The surface that this minibinder covers on the chemotaxis protein CheX, from Bacillaceae, is a patch of helices and loops, rich in methionine and phenylalanine and bordered by acidic side chains.

Target sequence: MSISIEERNRTVRDLLNGTFTSFKNVVPIKHEIKKPQLLGKSLHLQYGVLIGITGDIKGNLILSSNPGVFSSISEVMFGMSLDGDMLASFSGELGNMIAGCLSTIIVENGIKTDITSPTIMEGNTTLSGYEKAIQLTIVMDGTGEMDIFLLLD

Starting binder sequence: MSSSFKPSSAEGRRIIRQMIRFLIRMRIVYVEARRQGRSDEEVEQVLEQLWFGLDPEVREELIRRFPDLSSYRGFFRMFKEFDERRRQ

This is the structural model for those sequences.
Amino acid sequence: MSISIEERNRTVRDLLNGTFTSFKNVVPIKHEIKKPQLLGKSLHLQYGVLIGITGDIKGNLILSSNPGVFSSISEVMFGMSLDGDMLASFSGELGNMIAGCLSTIIVENGIKTDITSPTIMEGNTTLSGYEKAIQLTIVMDGTGEMDIFLLLD
Amino acid sequence: MSSSFKPSSAEGRRIIRQMIRFLIRMRIVYVEARRQGRSDEEVEQVLEQLWFGLDPEVREELIRRFPDLSSYRGFFRMFKEFDERRRQ
């Protein structure tokens, strides 16, 4: 019985392609994307933004890097480096923009979703309980690396 | 129930979020207007509309945190200078 597996693999590809397109549309930084990697049963991060995905698919989108990468993105976007409470809020809005753009893009693939409010994760965090997790590593010129995790139920 | 600005409160976080959304919107609108070839005056007019459309409490907090920018003209100047520097 592989038909549902094939549909799931197509949905994952649509999400990956949509995420690549969304990141490019939102973040005005030249970058390279490393090959996606399937993760094990748990993942670890030090700083990140979690956005829930509901609707035709259920899961989470996570942006993770050191806070300095988020600050550097804000500098590229506005000409000013953010810190403290402004940086935490910016990190959340960046997540909103990427997840929202992704949600809009995948409508063209017949996938209807809603996103949740962002949750900022600070400190040593371990996430588990997902069915499938895919890591996308984005290397941005002059800024650093960001991991994007797609956690699917 | 009145609320004073406290960055860690739900109301304070909402004001900060609105400030960030405004900064993002200003930047996006500026870049698009420049891509369309609009004049400095036309771009300033669009930013002016966004600035005065902002809730007064959010505008006041922006002014408090970024007093050197003071209004939409400060953001216009910052974006213009920033883009000119990046082209070098």

All structures and binding changes here come from computation, not from laboratory measurement. Residues belong to the binder unless identified as the target's.

Compared with the starting design, is I20V with F66V predicted to be affinity-enhancing, affinity-reducing or neutral? Affinity-reducing. Val20 keeps isoleucine's partners, target Met86, Ser89, Phe90 and Glu93. In a binder loop, however, Phe66 spans target Met80 and Met86, while the smaller Val66 reaches only the first. Arg27 also loses its hydrogen bond to the backbone of target Met77. The starting design remains the current lead.

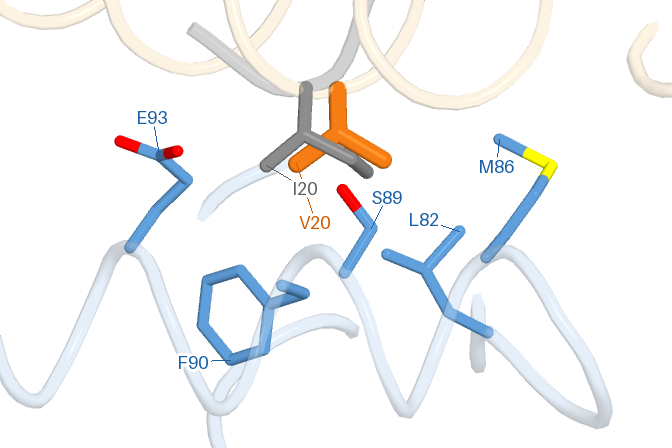
I20V beside target Met86, Ser89, Phe90 and Glu93, with the old side chain gray, the new one orange and target residues blue. Only one of the repeated predictions is pictured each time, with dashes for its possible hydrogen bonds; a bond that most other predictions lack is treated as absent in the text.

True or false: M78A with R86L strengthens predicted binding. True, and both substitutions carry forward. In helix 4, Met78 gives up its packing on target Met80, and Arg86 its glancing contact with target Pro28 and Val76. Neither replacement makes a steady contact, though Arg27 now reaches target Pro28. The contacts do not readily explain the gain.

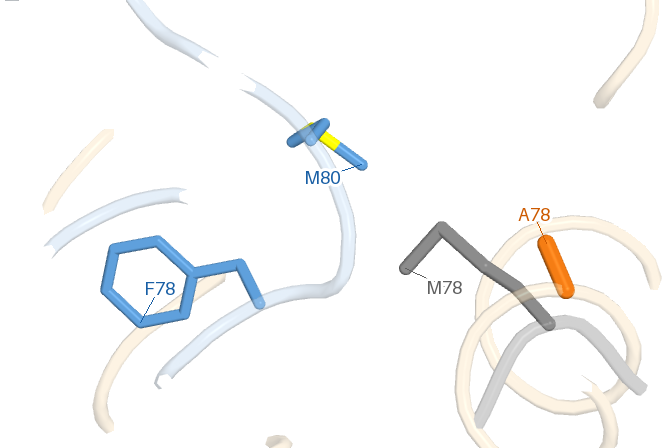
M78A beside target Phe78 and Met80.

Would a design with S8N, M19I and W51Y be expected to bind less well than the current lead? Yes, far less well. Positions 8 and 51 have no steady target contact before or after, and Ile19, like methionine, rests on target Met86. A side chain branched near the backbone may suit helix 1 poorly, but the contacts leave the cause open.

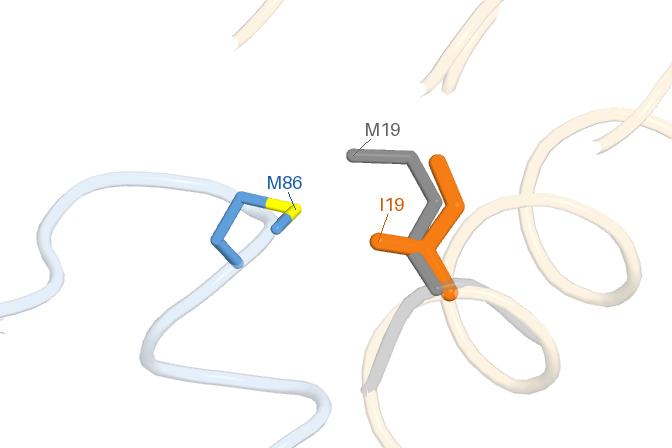
M19I next to target Met86.

How should I20V, F66K and D83E together be classed: raising, lowering or preserving modelled affinity? Lowering it sharply. Val20 loses target Glu93, and position 83 stays off the interface. Lys66 keeps target Met80 and hydrogen-bonds to the backbone of target Ser81, but leaves target Met86, plausibly a poor trade for aromatic packing.

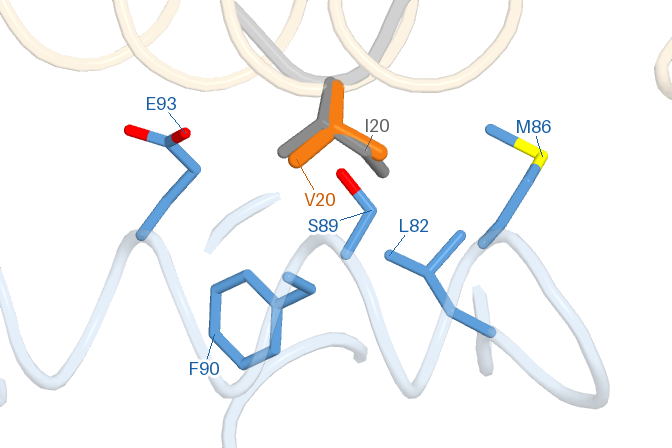
I20V among target Leu82, Met86, Ser89, Phe90 and Glu93.

True or false: A10P with R65E tightens computed binding. False; it becomes much weaker. Arg65 in helix 3 forms a salt bridge with target Asp85. Glu65 still touches target Met86 but loses the bridge, and the like charges probably repel. Position 10 makes no steady contact, though proline could affect helix 1.

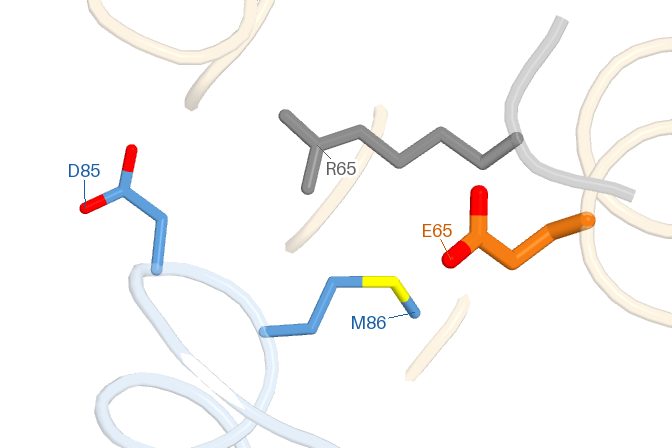
R65E with target Asp85 and Met86.

Would M19W, I20Y and F75I weaken predicted binding? Yes, greatly. In the current lead, Met19 and Ile20 share target Met86, and Phe75 lies against target Met80. This design cannot be placed reliably on the target, so its contacts are unknown. Two bulky rings may overcrowd the binding face of helix 1.

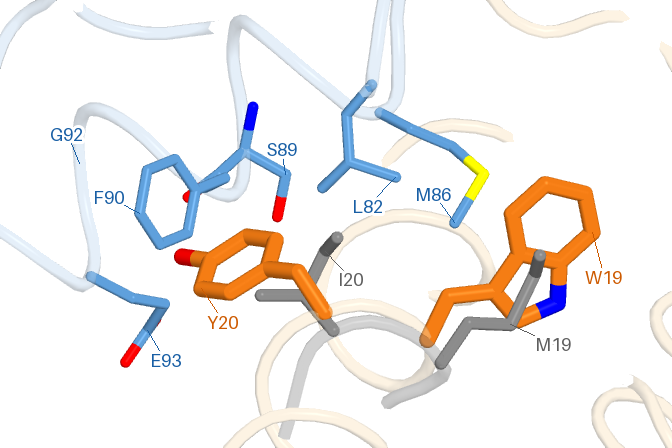
I20Y and M19W, overlaid on the earlier design's pose, near target Met86, Ser89, Phe90 and Glu93.

Is L23N with R27Y enhancing, reducing or neutral for predicted affinity? Strongly reducing. Leu23 in helix 1 normally contacts target Phe78 and Met80, while Arg27 hydrogen-bonds to the backbone of target Met77. No trustworthy arrangement emerges for the new pair. Polar asparagine probably suits that oily patch badly, and tyrosine may be unable to reproduce arginine's bond.

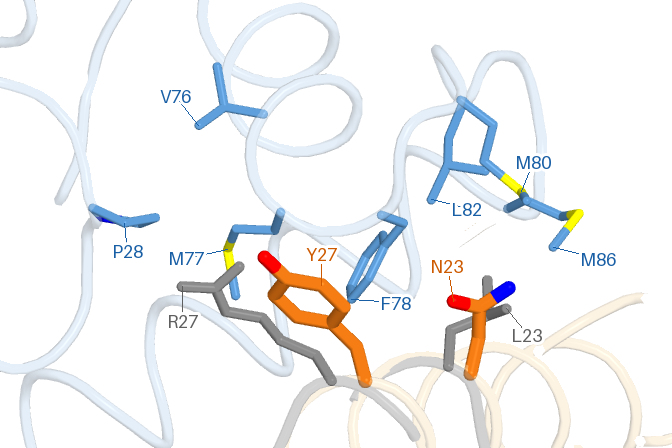
R27Y and L23N, overlaid on the earlier design's pose, near target Pro28, Met77, Phe78 and Met80.

True or false: R21Q, V29T and F82L improve modelled binding. False; it weakens. Gln21 replaces a salt bridge to target Glu93 with a hydrogen bond, giving up charge pairing that likely helps. Position 82 shifts from target Glu75, Val76 and Gly79 to target Phe78 and Gly79, and position 29 remains outside the interface.

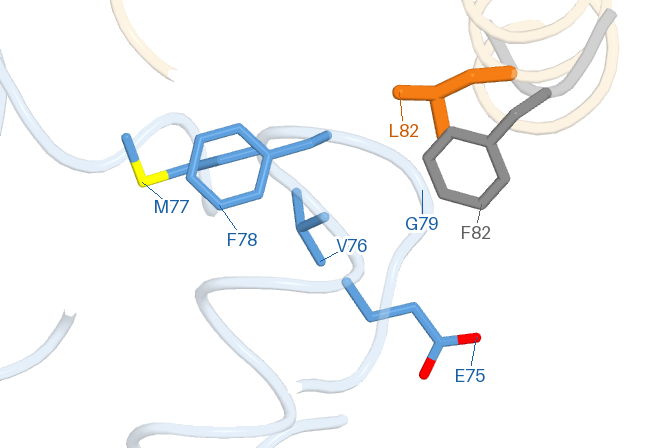
F82L beside target Glu75, Val76, Phe78 and Gly79.

Would I20V, F82G and D83E be predicted to bind less well than the current lead? No, better, and this design takes over as the current lead. Val20 lets go of target Glu93, Gly82 loses the ring's contacts, and Glu83 only grazes target Val76. Elsewhere, Arg27 leaves target Phe78, but Leu23 gains target Leu82, Leu69 target Met80, and Leu86 target Val76.

Removing the ring may let these leucines settle against the target. Since I20V and D83E fare badly alongside F66K, the difference lies in adding Gly82, keeping Phe66, or both.

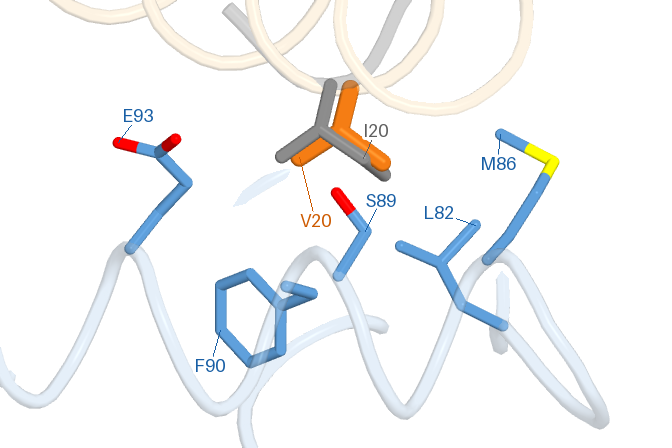
I20V facing target Leu82, Met86, Ser89, Phe90 and Glu93.

Does M19T with F75V count as enhancing, reducing or neutral for computed affinity? Reducing. Thr19 only brushes target Met86, where methionine packs, and Val75 loses phenylalanine's contact with target Met80. Leu23 also slips off target Met80 and Leu82. Both replacements seem too short to cover the target's methionines.

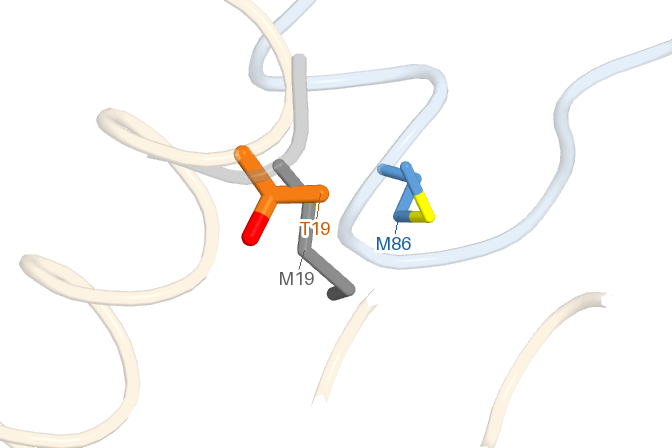
M19T next to target Met86.

True or false: R21Q, A33L and F66K strengthen predicted binding. False; it gets weaker. Gln21 again exchanges the salt bridge with target Glu93 for a hydrogen bond, and Lys66 again trades target Met86 for the backbone of target Ser81. Position 33 has no steady partner. Either exchange could account for the decline.

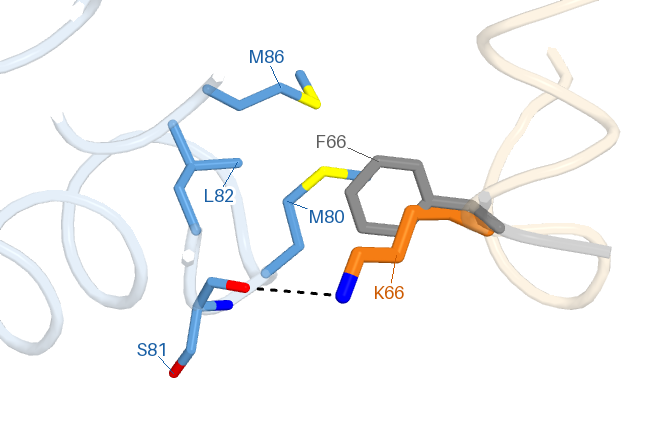
F66K with target Met80, Ser81, Leu82 and Met86.

Would R65Y with L69A be expected to loosen binding? Yes, it would. Tyr65 keeps target Met86 and hydrogen-bonds to target Asp83, but forfeits the salt bridge to target Asp85. In the binder loop, Ala69 loses target Met80, and Leu23 in helix 1 also sheds contacts. The new hydrogen bonds apparently cannot repay these losses.

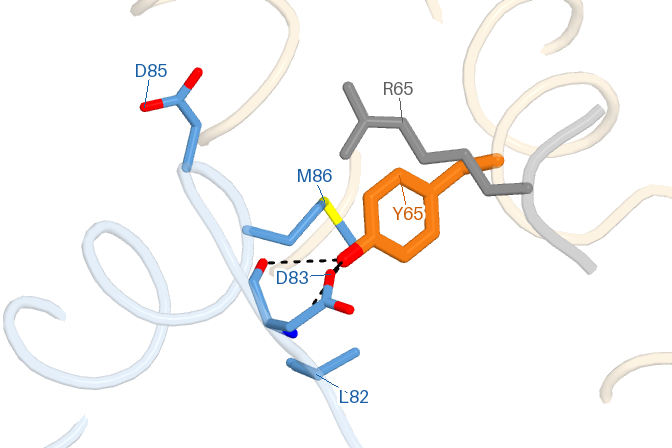
R65Y near target Asp83, Asp85 and Met86.

Where does A78S with E83L fall in predicted affinity: higher, lower or neutral? Neutral, so the current lead stays. Ala78 only skims the target, whereas Ser78 hydrogen-bonds to the backbone of target Gly79. Leu83 drops a faint contact with target Val76. These helix 4 changes may matter little, or may cancel.

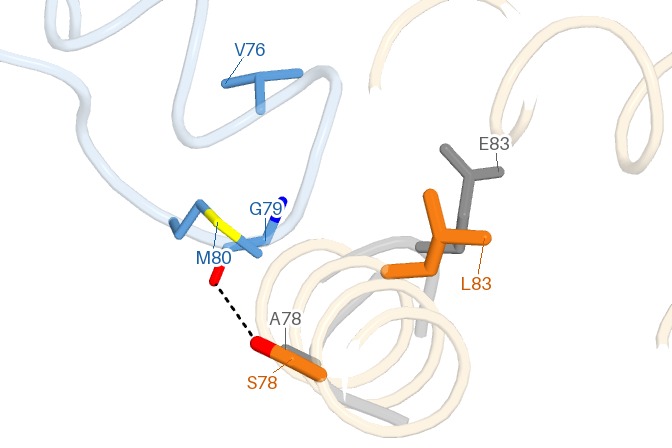
A78S and E83L near target Val76, Gly79 and Met80.

True or false: V20L with F66Y makes modelled binding stronger. False; it is far weaker. Leu20 gains target Phe78 and Glu93, but both new side chains lose target Met86, as does Arg65. Arg21's salt bridge breaks, and Ile24 leaves target Met97. Leucine's shape or tyrosine's added hydroxyl may push the interface out of register.

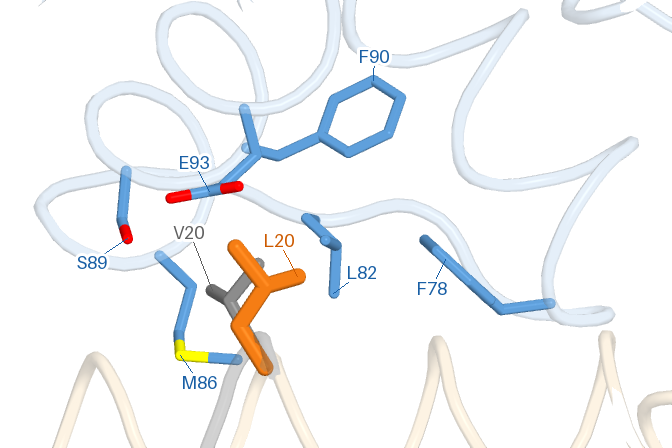
V20L among target Phe78, Met86, Ser89, Phe90 and Glu93.

Would L23W with I24W bind less well in the prediction? Yes, by a wide margin. Trp24 adds target Met77, Phe90 and Leu94 to isoleucine's partners, but Trp23 keeps only target Phe78, losing target Met80 and Leu82. Phe75 and Phe79 lose contacts too, suggesting that the large rings prop helix 4 away.

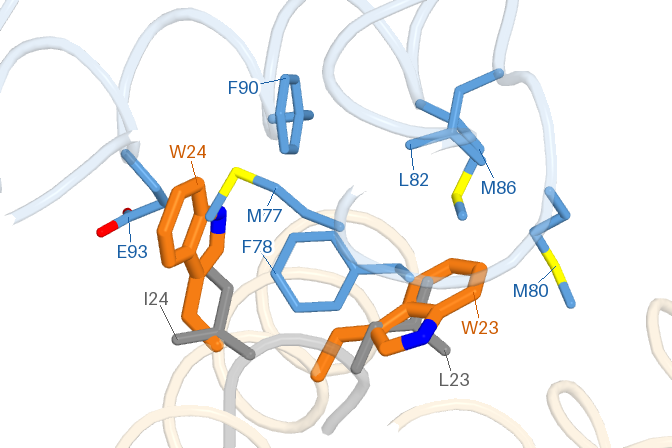
I24W and L23W with target Met77, Phe78, Met80, Phe90 and Glu93.

Is M19I with F66E predicted to enhance affinity, reduce it or leave it alone? To reduce it. Ile19 retains target Met86, but Glu66 loses it and holds only target Met80, while Leu23 parts from target Leu82. A carboxylate is probably a poor stand-in for a ring between methionines.

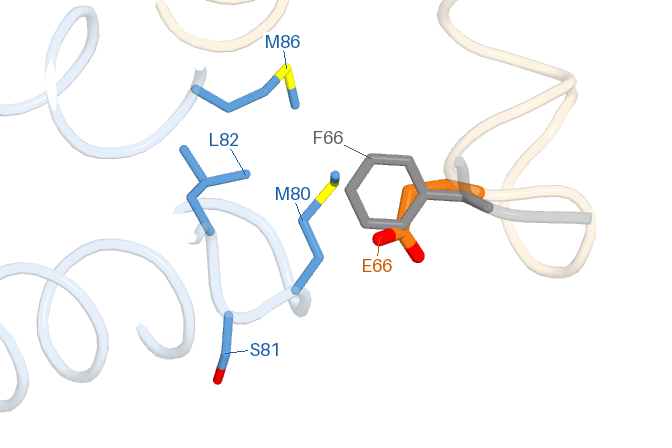
F66E beside target Met80, Ser81, Leu82 and Met86.

The best design overall carries I20V, M78A, F82G, D83E and R86L. It is predicted to bind far better than the starting design, with a confidently modelled interface.

Final binder sequence: MSSSFKPSSAEGRRIIRQMVRFLIRMRIVYVEARRQGRSDEEVEQVLEQLWFGLDPEVREELIRRFPDLSSYRGFFRAFKEGEERLRQ

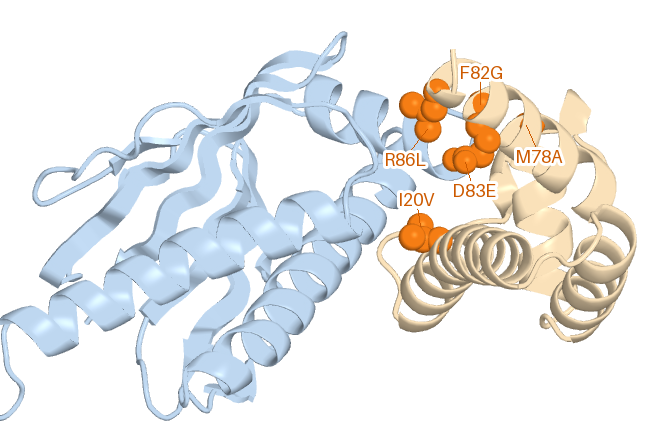
The final complex, with the target pale blue, the binder pale orange and side chains that differ from the start as orange spheres.

The predictions favor moderately sized hydrophobic side chains along helix 1: Ile16, Met19 and Val20 around target Met86, with Leu23 and Ile24 on target Phe78. They favor Phe66 spanning target Met80 and Met86, supported by Leu69, Phe75 and Phe79. Arginines supply the polar links, with Arg21 pairing with target Glu93, Arg65 with target Asp85, and Arg27 with the backbone of target Met77. Positions 78 and 82 can be small.

Because the substitutions come in groups, individual blame remains an inference. Still, the predictions disfavor designs that put large aromatic rings on the binding face of helix 1, place short or polar side chains against the target's methionines, replace Phe66, or give up either salt bridge.